# Reworking a Nanobody Interface on a Streptomyces DUF1036 Domain-Containing Protein

The target is a DUF1036 domain-containing protein from Streptomyces.

Target sequence: MISIWNNHTQTIGAVIEWFNPNCKGDPWEKAGWYVIEPGTTKQVWRGNHNFNRFWYGFVFAVDGRKWTGNFPETVPPQAFQWCRTISSSTSESVGMFEKDAAGSGSNWVWAFGEVIPIP

Starting nanobody, numbered sequentially from its first residue: QVQLQESGGGLVQAGGSLRLSCAASGTILSIDIMGWYRQAPGKEREFVAAINDLGIQLYADSVKGRFTISRDNAKNTVYLQMNSLKPEDTAVYYCAVTVRLPSTGRLKTYWGQGTQVTVSS

Co-folded model of the target and the binder:
């Protein structure tokens, strides 16, 4: 099980990406937007997450704050659940972060809070 | 560069068994997911089985209980033991391997060229 804890002061929207063997061509799937209110936790993955070692995500707060990484991916502005190869004319490219499920246990929580800039 | 070499396909009578092998070689930092897909004539490619680097297995419902996936990490090889074969198992079977490349640190999925499995009644 994977849940997202919003430890930020503003609402966040999240995208997750994972291995889906039923996706044709490229066996990865992406879904969003999971909307999580400040101080709350939302389950974003219900089943066993341990088959997939590597998970990908992108998180955006309504104040413009982002949690990103170096793995490009296209995402639409609306709710979606697409095989990775799907895109649309309204999609934008975002940088996905990578998370390693090794040692995560049965209840894996992704926490997102305020990033303090280094001057 | 990653190369996949599949073997073990062929013709077998219904109720029989086959064992497929796929060996990965080339410039590989690590191997994540290894798996098997199949494509029958006039149909879409479909998932058969996958195994991760810790040995956790996934199966399509249509093969559960009849097929067993395994891997040998020392040889970078995945196996598919296919028992109680049925005519509907007739397809080209493709190996798929997700590797982390040392050049980019990124995961990339490579596909084998396929091996024919034909199950006669």
């Amino acid at each position: 099980m994977i849940s997202i804890w919003n430890n930020h002061t503003q609402t966040i929207g999240a995208v997750i990406e994972w291995f889906n063997p039923n996706c044709k061509g490229d066996p990865w799937e992406k879904a969003g937007w999971y909307v999580i209110e400040p101080g709350t936790t939302k389950q974003v993955w219900r089943g066993n997450h341990n088959f997939n070692r590597f998970w990908y995500g992108f998180v955006f707060a309504v104040d413009g704050r982002k949690w990103t990484g170096n793995f490009p991916e296209t995402v639409p502005p609306q709710a979606f659940q697409w095989c990775r190869t799907i895109s649309s004319s309204t999609s934008e490219s975002v940088g996905m972060f990578e998370k390693d499920a090794a040692g995560s246990g049965s209840n894996w929580v992704w926490a997102f809070g305020e990033v303090i800039p280094i001057p | 560069q990653v190369q996949l070499q599949e073997s073990g396909g062929g013709l077998v009578q219904a109720g029989g068994s086959l064992r497929l092998s796929c060996a990965a070689s080339g410039t590989i930092l690590s191997i994540d997911i290894m798996g098997w897909y199949r494509q029958a004539p006039g149909k879409e490619r479909e998932f058969v089985a996958a195994i991760n680097d810790l040995g956790i297995q996934l199966y399509a419902d249509s093969v559960k209980g009849r097929f067993t996936i395994s891997r040998d990490n020392a040889k970078n090889t995945v196996y598919l033991q296919m028992n109680s074969l049925k005519p509907e198992d007739t397809a080209v079977y493709y190996c798929a391997v997700t590797v982390r490349l040392p050049s980019t640190g990124r995961l990339k999925t490579y596909w084998g060229q396929g091996t024919q499995v034909t199950v006669s009644s």

The structures and binding outcomes described here are all computed predictions; none has been measured.

## I56L and R100N

The first mutant changes two binding loops of the current lead, which is the starting nanobody. In CDR2, Ile56 packs against the target's Asn50 and Phe51. In CDR3, Arg100 lies against the target's Phe54 and forms a salt bridge with its Glu98. I56L keeps a greasy side chain, while R100N swaps a long, charged one for a short, neutral one.

Predicted binding is reduced, and the lead stays as it was. Leu56 keeps only Phe51, and Asn100 makes a hydrogen bond to Glu98 in place of the salt bridge. Elsewhere, the binder's Arg106 loses its contacts with the target's Asn70 and Phe71. The missing charge at position 100 probably contributes, though the two mutations are not separated.

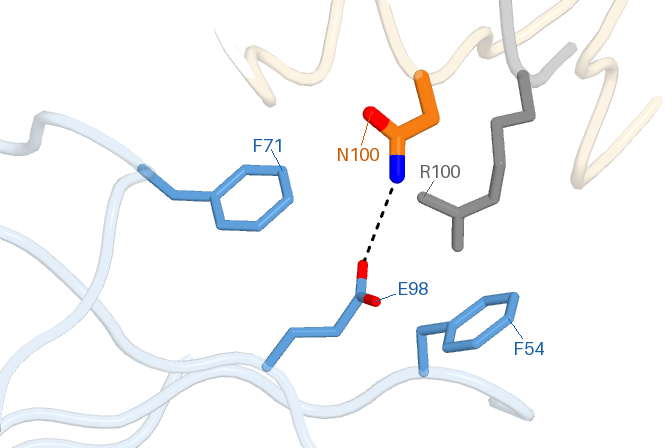
R100N near the target's Phe54, Phe71 and Glu98, with the old side chain gray, the new one orange and the target blue. Each close-up shows one of several predicted models, with close polar atoms joined by dashes; a bond that most other predictions lack is treated as absent in the text.

## R100K and L107G

Both mutations fall in CDR3. R100K exchanges one positive side chain for another. L107G removes the side chain of Leu107, which packs on the target's Trp28 and Phe54 in the lead.

This mutant's predicted binding is also reduced, so the starting nanobody remains the lead. Lys100 retains both the contact with Phe54 and the salt bridge with Glu98, whereas Gly107 has no lasting contact with the target. The likelier cost is therefore the lost greasy surface at position 107, since glycine has no side chain to offer Trp28 or Phe54.

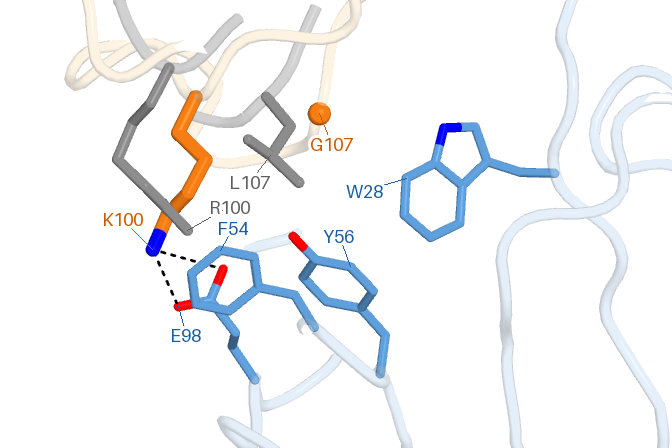
R100K and L107G beside the target's Trp28, Phe54, Tyr56 and Glu98.

## N52Q and R100K

Here R100K returns with a different partner. Asn52, in CDR2, packs on the target's Phe51 and hydrogen-bonds to the backbone of the target's Asn50 and Phe51. N52Q keeps the same polar group but sets it on a longer side chain.

Predicted binding is reduced once more, and the lead is retained. Lys100 again reproduces the arginine's contacts. Gln52 still packs on Phe51 and bonds to the backbone of Asn50, but its bond to the backbone of Phe51 is gone. That loss may explain part of the result, though a cost from lysine cannot be excluded.

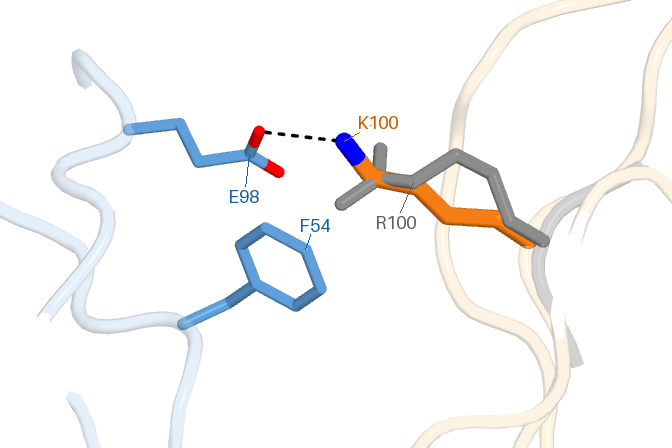
R100K facing the target's Phe54 and Glu98.

## I33M and I51K

Ile33, in CDR1, packs on the target's Phe19 and Phe51. Ile51, in CDR2, makes only a faint contact with Phe51. I33M substitutes a longer, more flexible greasy side chain, and I51K introduces a positive charge.

The outcome is reduced predicted binding, with no change of lead. Met33 holds on to Phe19 but not Phe51, and Lys51 has no stable contact. The binder's Asn52 also stops packing on Phe51, while its Leu54 gains the target's Arg53. Weaker cover of Phe51 is a plausible reason, but either mutation could be behind it.

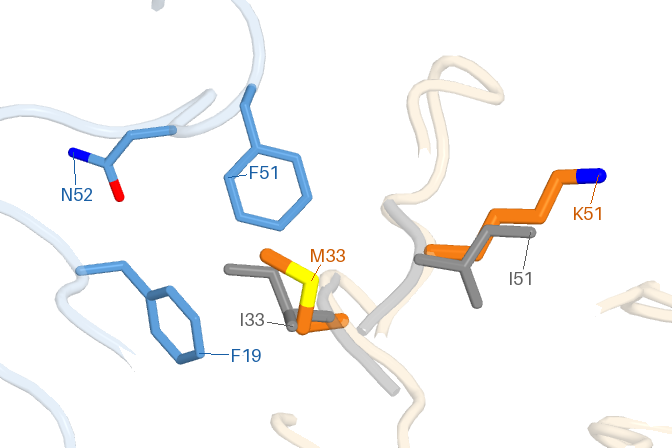
I33M and I51K around the target's Phe19, Phe51 and Asn52.

## D32M and D53S

This mutant removes two negative charges. Asp32, in CDR1, packs on the target's Phe54, and Asp53, in CDR2, forms a salt bridge with the target's Arg53. D32M brings in a greasy side chain, D53S a small polar one.

Predicted binding is sharply reduced, and the lead is kept. The model does not place this mutant reliably, so its new contacts cannot be read. Serine carries no charge and cannot replace the salt bridge with Arg53, which probably matters, but the share owed to D32M is unknown.

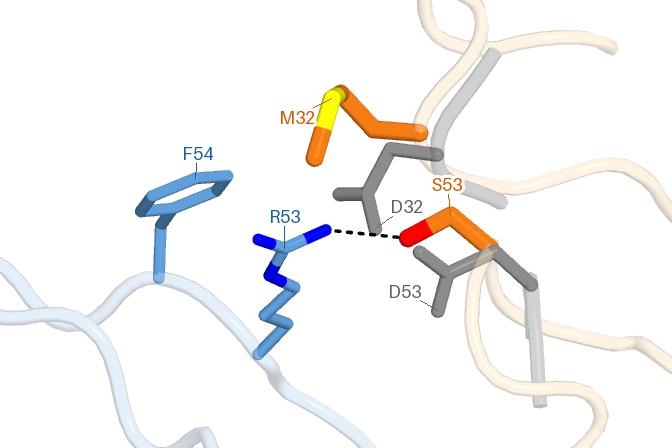
D32M and D53S near the target's Arg53 and Phe54.

## R100Q and R106Q

Two CDR3 arginines become glutamine, which is polar but uncharged. Arg100 packs on the target's Phe54 and pairs with Glu98. Arg106 packs on the target's Phe71 and hydrogen-bonds to the backbone of Asn70.

The lead survives this comparison too, as the mutant's predicted binding is sharply reduced. Its position on the target is too uncertain for the contacts to be compared. A neutral glutamine cannot form a salt bridge with Glu98, a likely part of the cost, but R106Q may add to it.

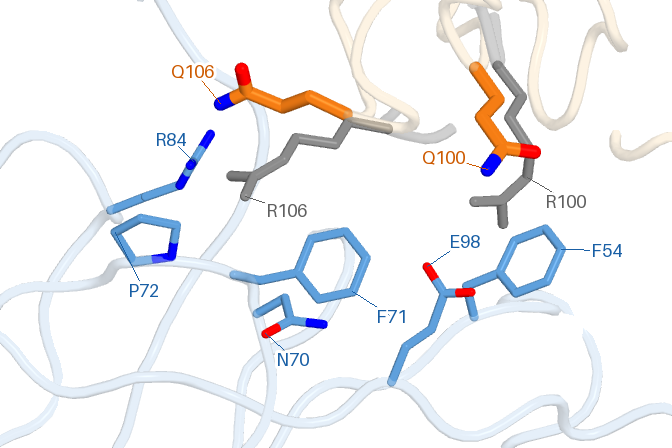
R100Q and R106Q, laid onto the earlier design's pose, with the target's Phe54, Asn70, Phe71, Pro72, Arg84 and Glu98.

## I33N and L107R

Two greasy residues are replaced by polar ones. Ile33 packs on the target's Phe19 and Phe51, and Leu107 on its Trp28 and Phe54. I33N brings in a neutral polar group, L107R a long positive one.

Predicted binding is sharply reduced, leaving the lead in place. No dependable arrangement of the complex emerges. Polar and charged groups are generally poor substitutes for greasy ones against aromatic rings, which probably applies here, though the mutant cannot say which position suffers more.

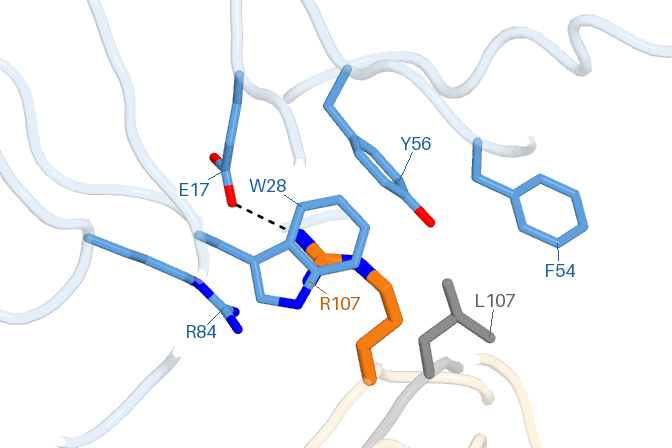
L107R near the target's Glu17, Trp28, Phe54, Tyr56 and Arg84.

## L58Y and L107W

Both mutations replace leucine with a larger aromatic residue. Leu58, in CDR2, packs on the target's Phe51, and Leu107, in CDR3, on its Trp28 and Phe54.

Despite the aromatic partners on the target, predicted binding is sharply reduced and the lead does not change. The predicted placement is again unreliable, so no new contacts can be cited. The added bulk may not fit at one or both sites, but that is only an inference.

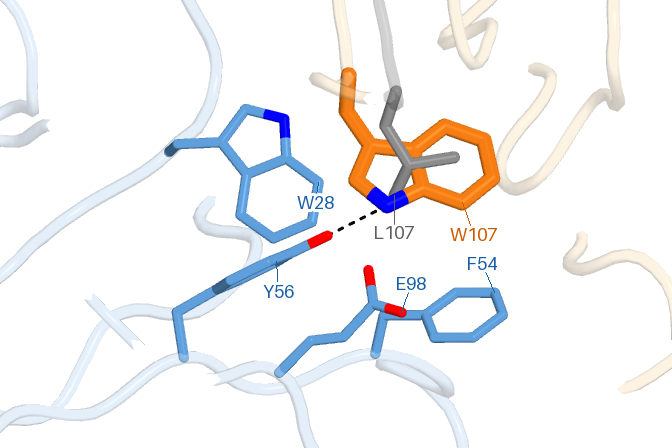
L107W near the target's Trp28, Phe54, Tyr56 and Glu98.

## I33V and A50G

These mutations trim two small greasy residues. Ile33 packs on the target's Phe19 and Phe51, and Ala50, in CDR2, on Phe51.

Predicted binding is essentially unchanged, and the existing lead is kept. Val33 preserves both phenylalanine contacts, while Gly50 only grazes Phe51. The binder's Arg106 also loses its hydrogen bond to the backbone of the target's Asn70, so that bond does not appear decisive. Valine probably serves at position 33 because it is still greasy, though a small loss at one site could be hidden by a gain at the other.

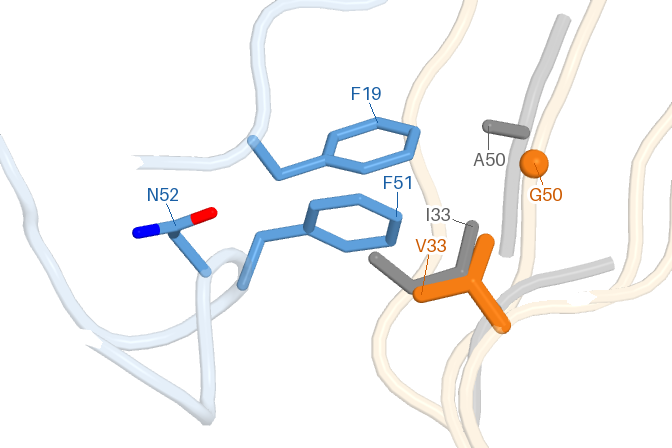
I33V and A50G near the target's Phe19, Phe51 and Asn52.

## I33V and N52Y

I33V is now paired with N52Y. In the lead, Ile33 covers the target's Phe19 and Phe51, while Asn52 packs on Phe51 and bonds to the backbone of Asn50 and Phe51. Tyrosine is far larger than asparagine.

Predicted binding is sharply reduced, so the lead stands. The mutant has no trustworthy pose to inspect. Because I33V is also present in a mutant with unchanged predicted binding, the bulky Tyr52 is the likelier source of trouble, although the pair could also interact.

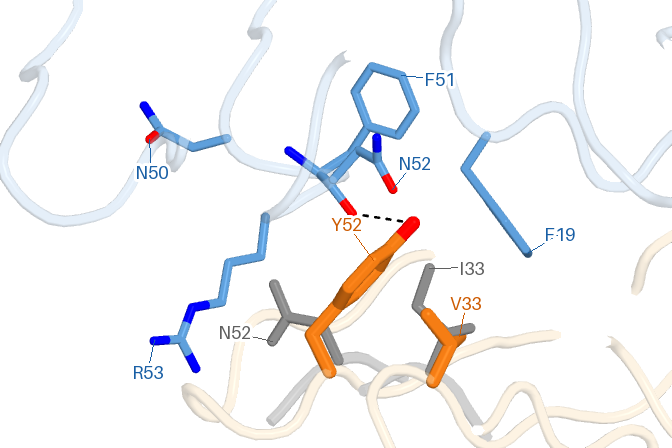
N52Y and I33V near the target's Phe19, Asn50, Phe51, Asn52 and Arg53.

## A50V and L58R

Both CDR2 residues pack on the target's Phe51 in the lead. A50V enlarges a small greasy side chain. L58R replaces a greasy residue with a long, positively charged one.

Predicted binding is improved, and this mutant becomes the current lead, carrying both mutations forward. Val50 now packs on Phe19 as well as Phe51, and Arg58 keeps its contact with Phe51. The binder's Arg100 no longer packs on Phe54. Valine's extra greasy surface probably helps, but the benefit cannot be divided between the two mutations.

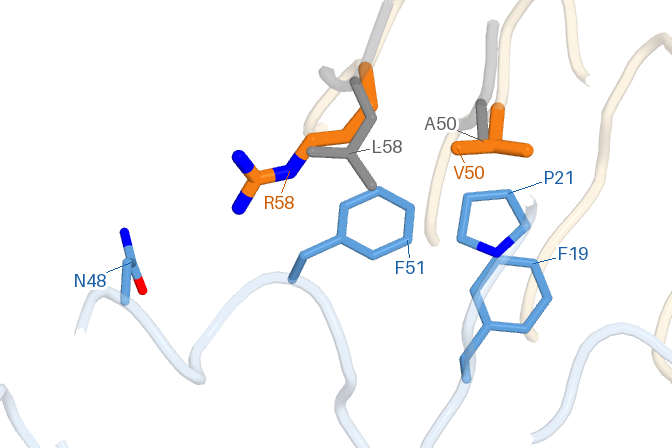
A50V and L58R near the target's Phe19, Pro21, Asn48 and Phe51.

## R100N and R106S

In the new lead, Arg100 keeps its salt bridge with the target's Glu98, and Arg106 packs on the target's Phe71 and Pro72. R100N and R106S replace both with shorter, uncharged residues.

Predicted binding is sharply reduced, and neither mutation is carried forward. The complex is not modelled with enough confidence to reveal new contacts. Losing the charge that pairs with Glu98 is again a reasonable suspect, while the shortened side chain at 106 may contribute.

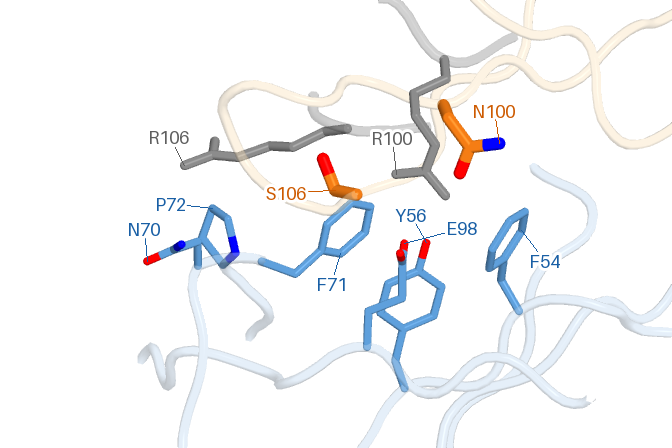
R100N and R106S, laid onto the earlier design's pose, with the target's Phe54, Tyr56, Asn70, Phe71, Pro72 and Glu98.

## I51F and N52T

These neighbors sit in CDR2. Ile51 has only a marginal contact with the target's Phe51, whereas Asn52 packs on that residue and hydrogen-bonds to its backbone. I51F adds an aromatic ring, and N52T shortens a polar side chain.

Predicted binding is reduced, and the lead holds. Phe51 of the binder finds no lasting contact, and Thr52 just brushes the target's Phe51. The binder's Ile33 and Val50 lose that phenylalanine too, while its Leu54 gains Asn50, Asn52 and Arg53. Threonine's shorter side chain may be unable to replace asparagine's interactions, but I51F could also disturb the loop.

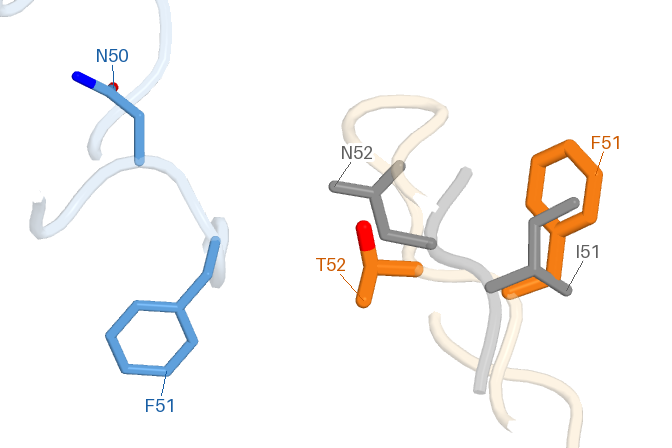
N52T and I51F near the target's Asn50 and Phe51.

## R58N and R106G

Arg58, in CDR2, packs on the target's Phe51. Arg106, in CDR3, packs on Phe71 and Pro72. R58N shortens the first and removes its charge, while R106G strips the second to the backbone.

Here predicted binding is reduced, with the lead unaltered. Asn58 and Gly106 make only slight contact with Phe51 and Phe71, respectively. Lost side-chain surface is the simplest explanation, although the mutant does not show which site matters more.

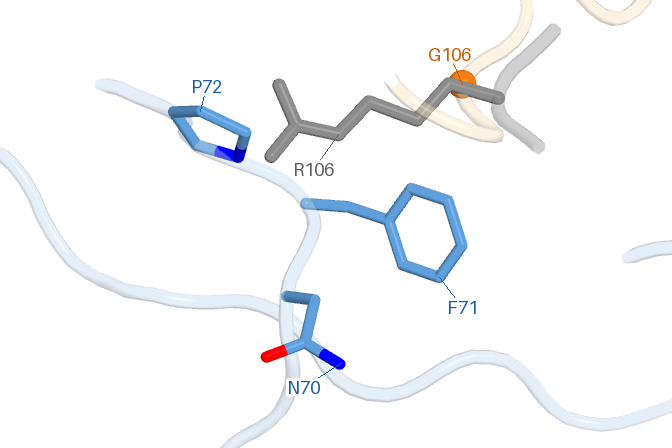
R106G near the target's Asn70, Phe71 and Pro72.

## N52M and I56V

Asn52 both packs on the target's Phe51 and bonds to its backbone; nearby Ile56 packs on the same residue. N52M trades polarity for a long greasy side chain, and I56V trims a greasy one slightly.

Predicted binding is reduced, so the lead persists. Met52 packs on Phe19 and Phe51, and Val56 keeps Phe51, yet the binder's Ile33 and Val50 lose Phe51 and its Tyr37 loses packing on Pro21. Methionine's side chain cannot replace the asparagine's hydrogen bond, a probable cost that extra packing does not repay.

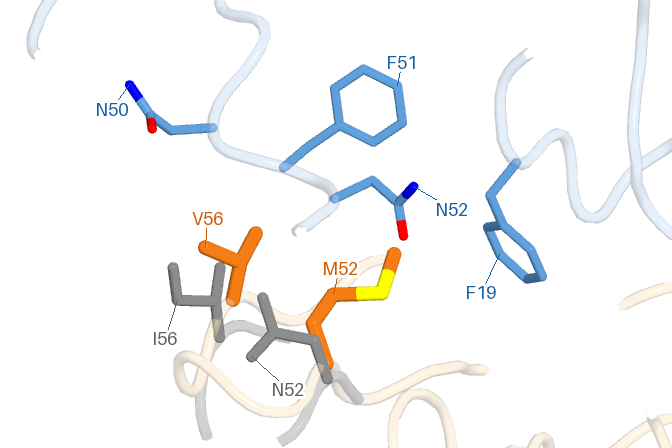
N52M and I56V near the target's Phe19, Asn50, Phe51 and Asn52.

## Q57A and T98L

Gln57, in CDR2, has no stable contact with the target. Thr98, in CDR3, only skims its Phe19 and Trp28. Q57A makes a small, nonpolar residue of the first, and T98L a larger, greasy one of the second.

Predicted binding is improved; both mutations enter the current lead. Leu98 packs firmly on Phe19 and Trp28, while Ala57 makes slight contact with Phe51. The binder's Val50 also gains Pro21, and its Arg100 regains Phe54. Leucine's greasy surface against two aromatic residues is the likeliest source of the gain, though Q57A is not tested alone.

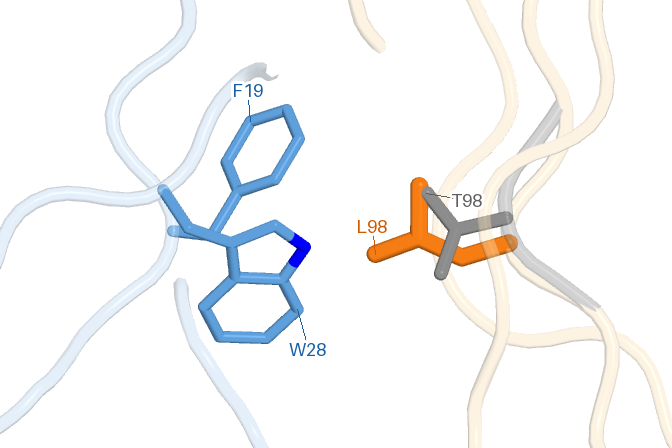
T98L near the target's Phe19 and Trp28.

## A57Q and R58L

This mutant restores the starting residues at two neighboring CDR2 positions. In the lead, Ala57 lightly touches the target's Phe51, and Arg58 packs on it.

Predicted binding is reduced, and the lead keeps Ala57 and Arg58. Gln57 still touches Phe51 lightly, and Leu58 still packs on it. The listed contacts therefore do not explain the drop, nor do they show which reversal causes it.

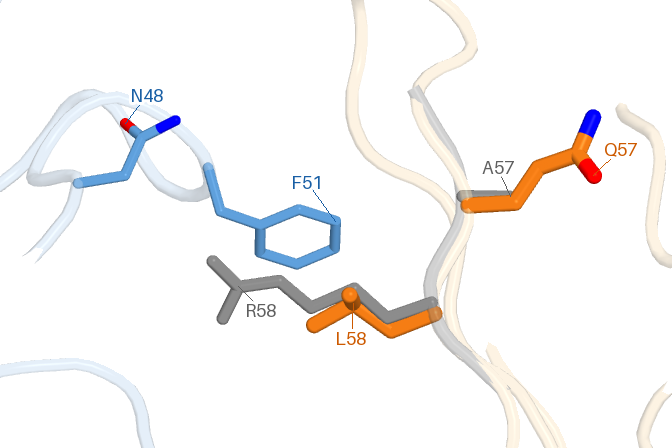
R58L and A57Q near the target's Asn48 and Phe51.

## R106I and T109V

Both residues belong to CDR3. Arg106 packs on the target's Phe71, and Thr109 on its Pro27. R106I replaces a charged side chain with a greasy one; T109V makes a similar-sized side chain fully nonpolar.

Predicted binding is improved, and both mutations join the lead. Val109 keeps Pro27 and adds Trp28, while Ile106 makes only light contact with Asn70 and Phe71. The wider nonpolar contact at 109 is a plausible reason, but the contribution of R106I remains unresolved.

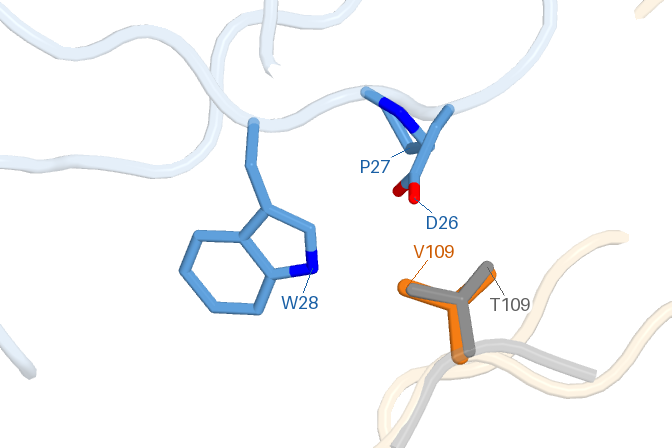
T109V near the target's Asp26, Pro27 and Trp28.

## The Best Design Overall

This last mutant is the best design overall. It carries A50V, Q57A, L58R, T98L, R106I and T109V. Its predicted binding is far better than that of the starting nanobody, and its interface is modelled with confidence.

Final nanobody: QVQLQESGGGLVQAGGSLRLSCAASGTILSIDIMGWYRQAPGKEREFVAVINDLGIARYADSVKGRFTISRDNAKNTVYLQMNSLKPEDTAVYYCAVLVRLPSTGILKVYWGQGTQVTVSS

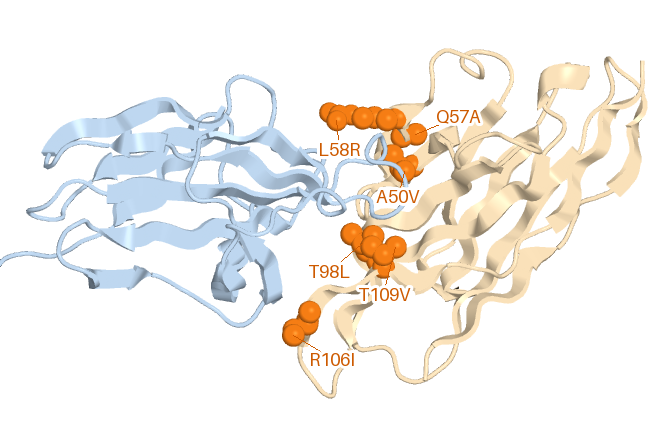
The whole final complex, with the target pale blue, the binder pale orange and the side chains that differ from the start shown as orange spheres.

## What This Target Wants from a Binder

The predictions favor a greasy binding surface supported by a few well-placed polar and charged groups. The target's Phe19, Trp28, Phe51 and Phe54 form its aromatic core. Against them, position 33 favors isoleucine or valine, position 50 favors valine, and position 98 favors leucine. Position 107 favors leucine: glycine, arginine and tryptophan all accompany losses, although always beside another mutation. Position 109 favors valine, subject to the doubt left by its partner, R106I.

Position 52 favors asparagine, which combines packing with hydrogen bonding to the target's backbone. Glutamine, tyrosine, threonine and methionine all appear in weaker predicted mutants. Position 100 favors arginine opposite Glu98. Even lysine, which keeps the listed contacts, occurs only in mutants with reduced predicted binding, but its partners may be responsible. Asp53 is best kept opposite Arg53, and Asp32 beside Phe54, though these two are tested only together.

Position 56 favors isoleucine, with leucine and valine both found in weaker pairs. Position 58 favors arginine and position 57 alanine, for reasons the contacts leave unclear. At position 106, isoleucine belongs to the best design, while glutamine, serine and glycine accompany losses; its own effect is never isolated.

The changes to avoid are polar replacements facing the aromatic core, loss of the charges opposite Glu98 and Arg53, and bulky aromatic residues forced into positions 52 or 107. More contact is not always better: the predictions favor side chains whose size and polarity suit their immediate surroundings.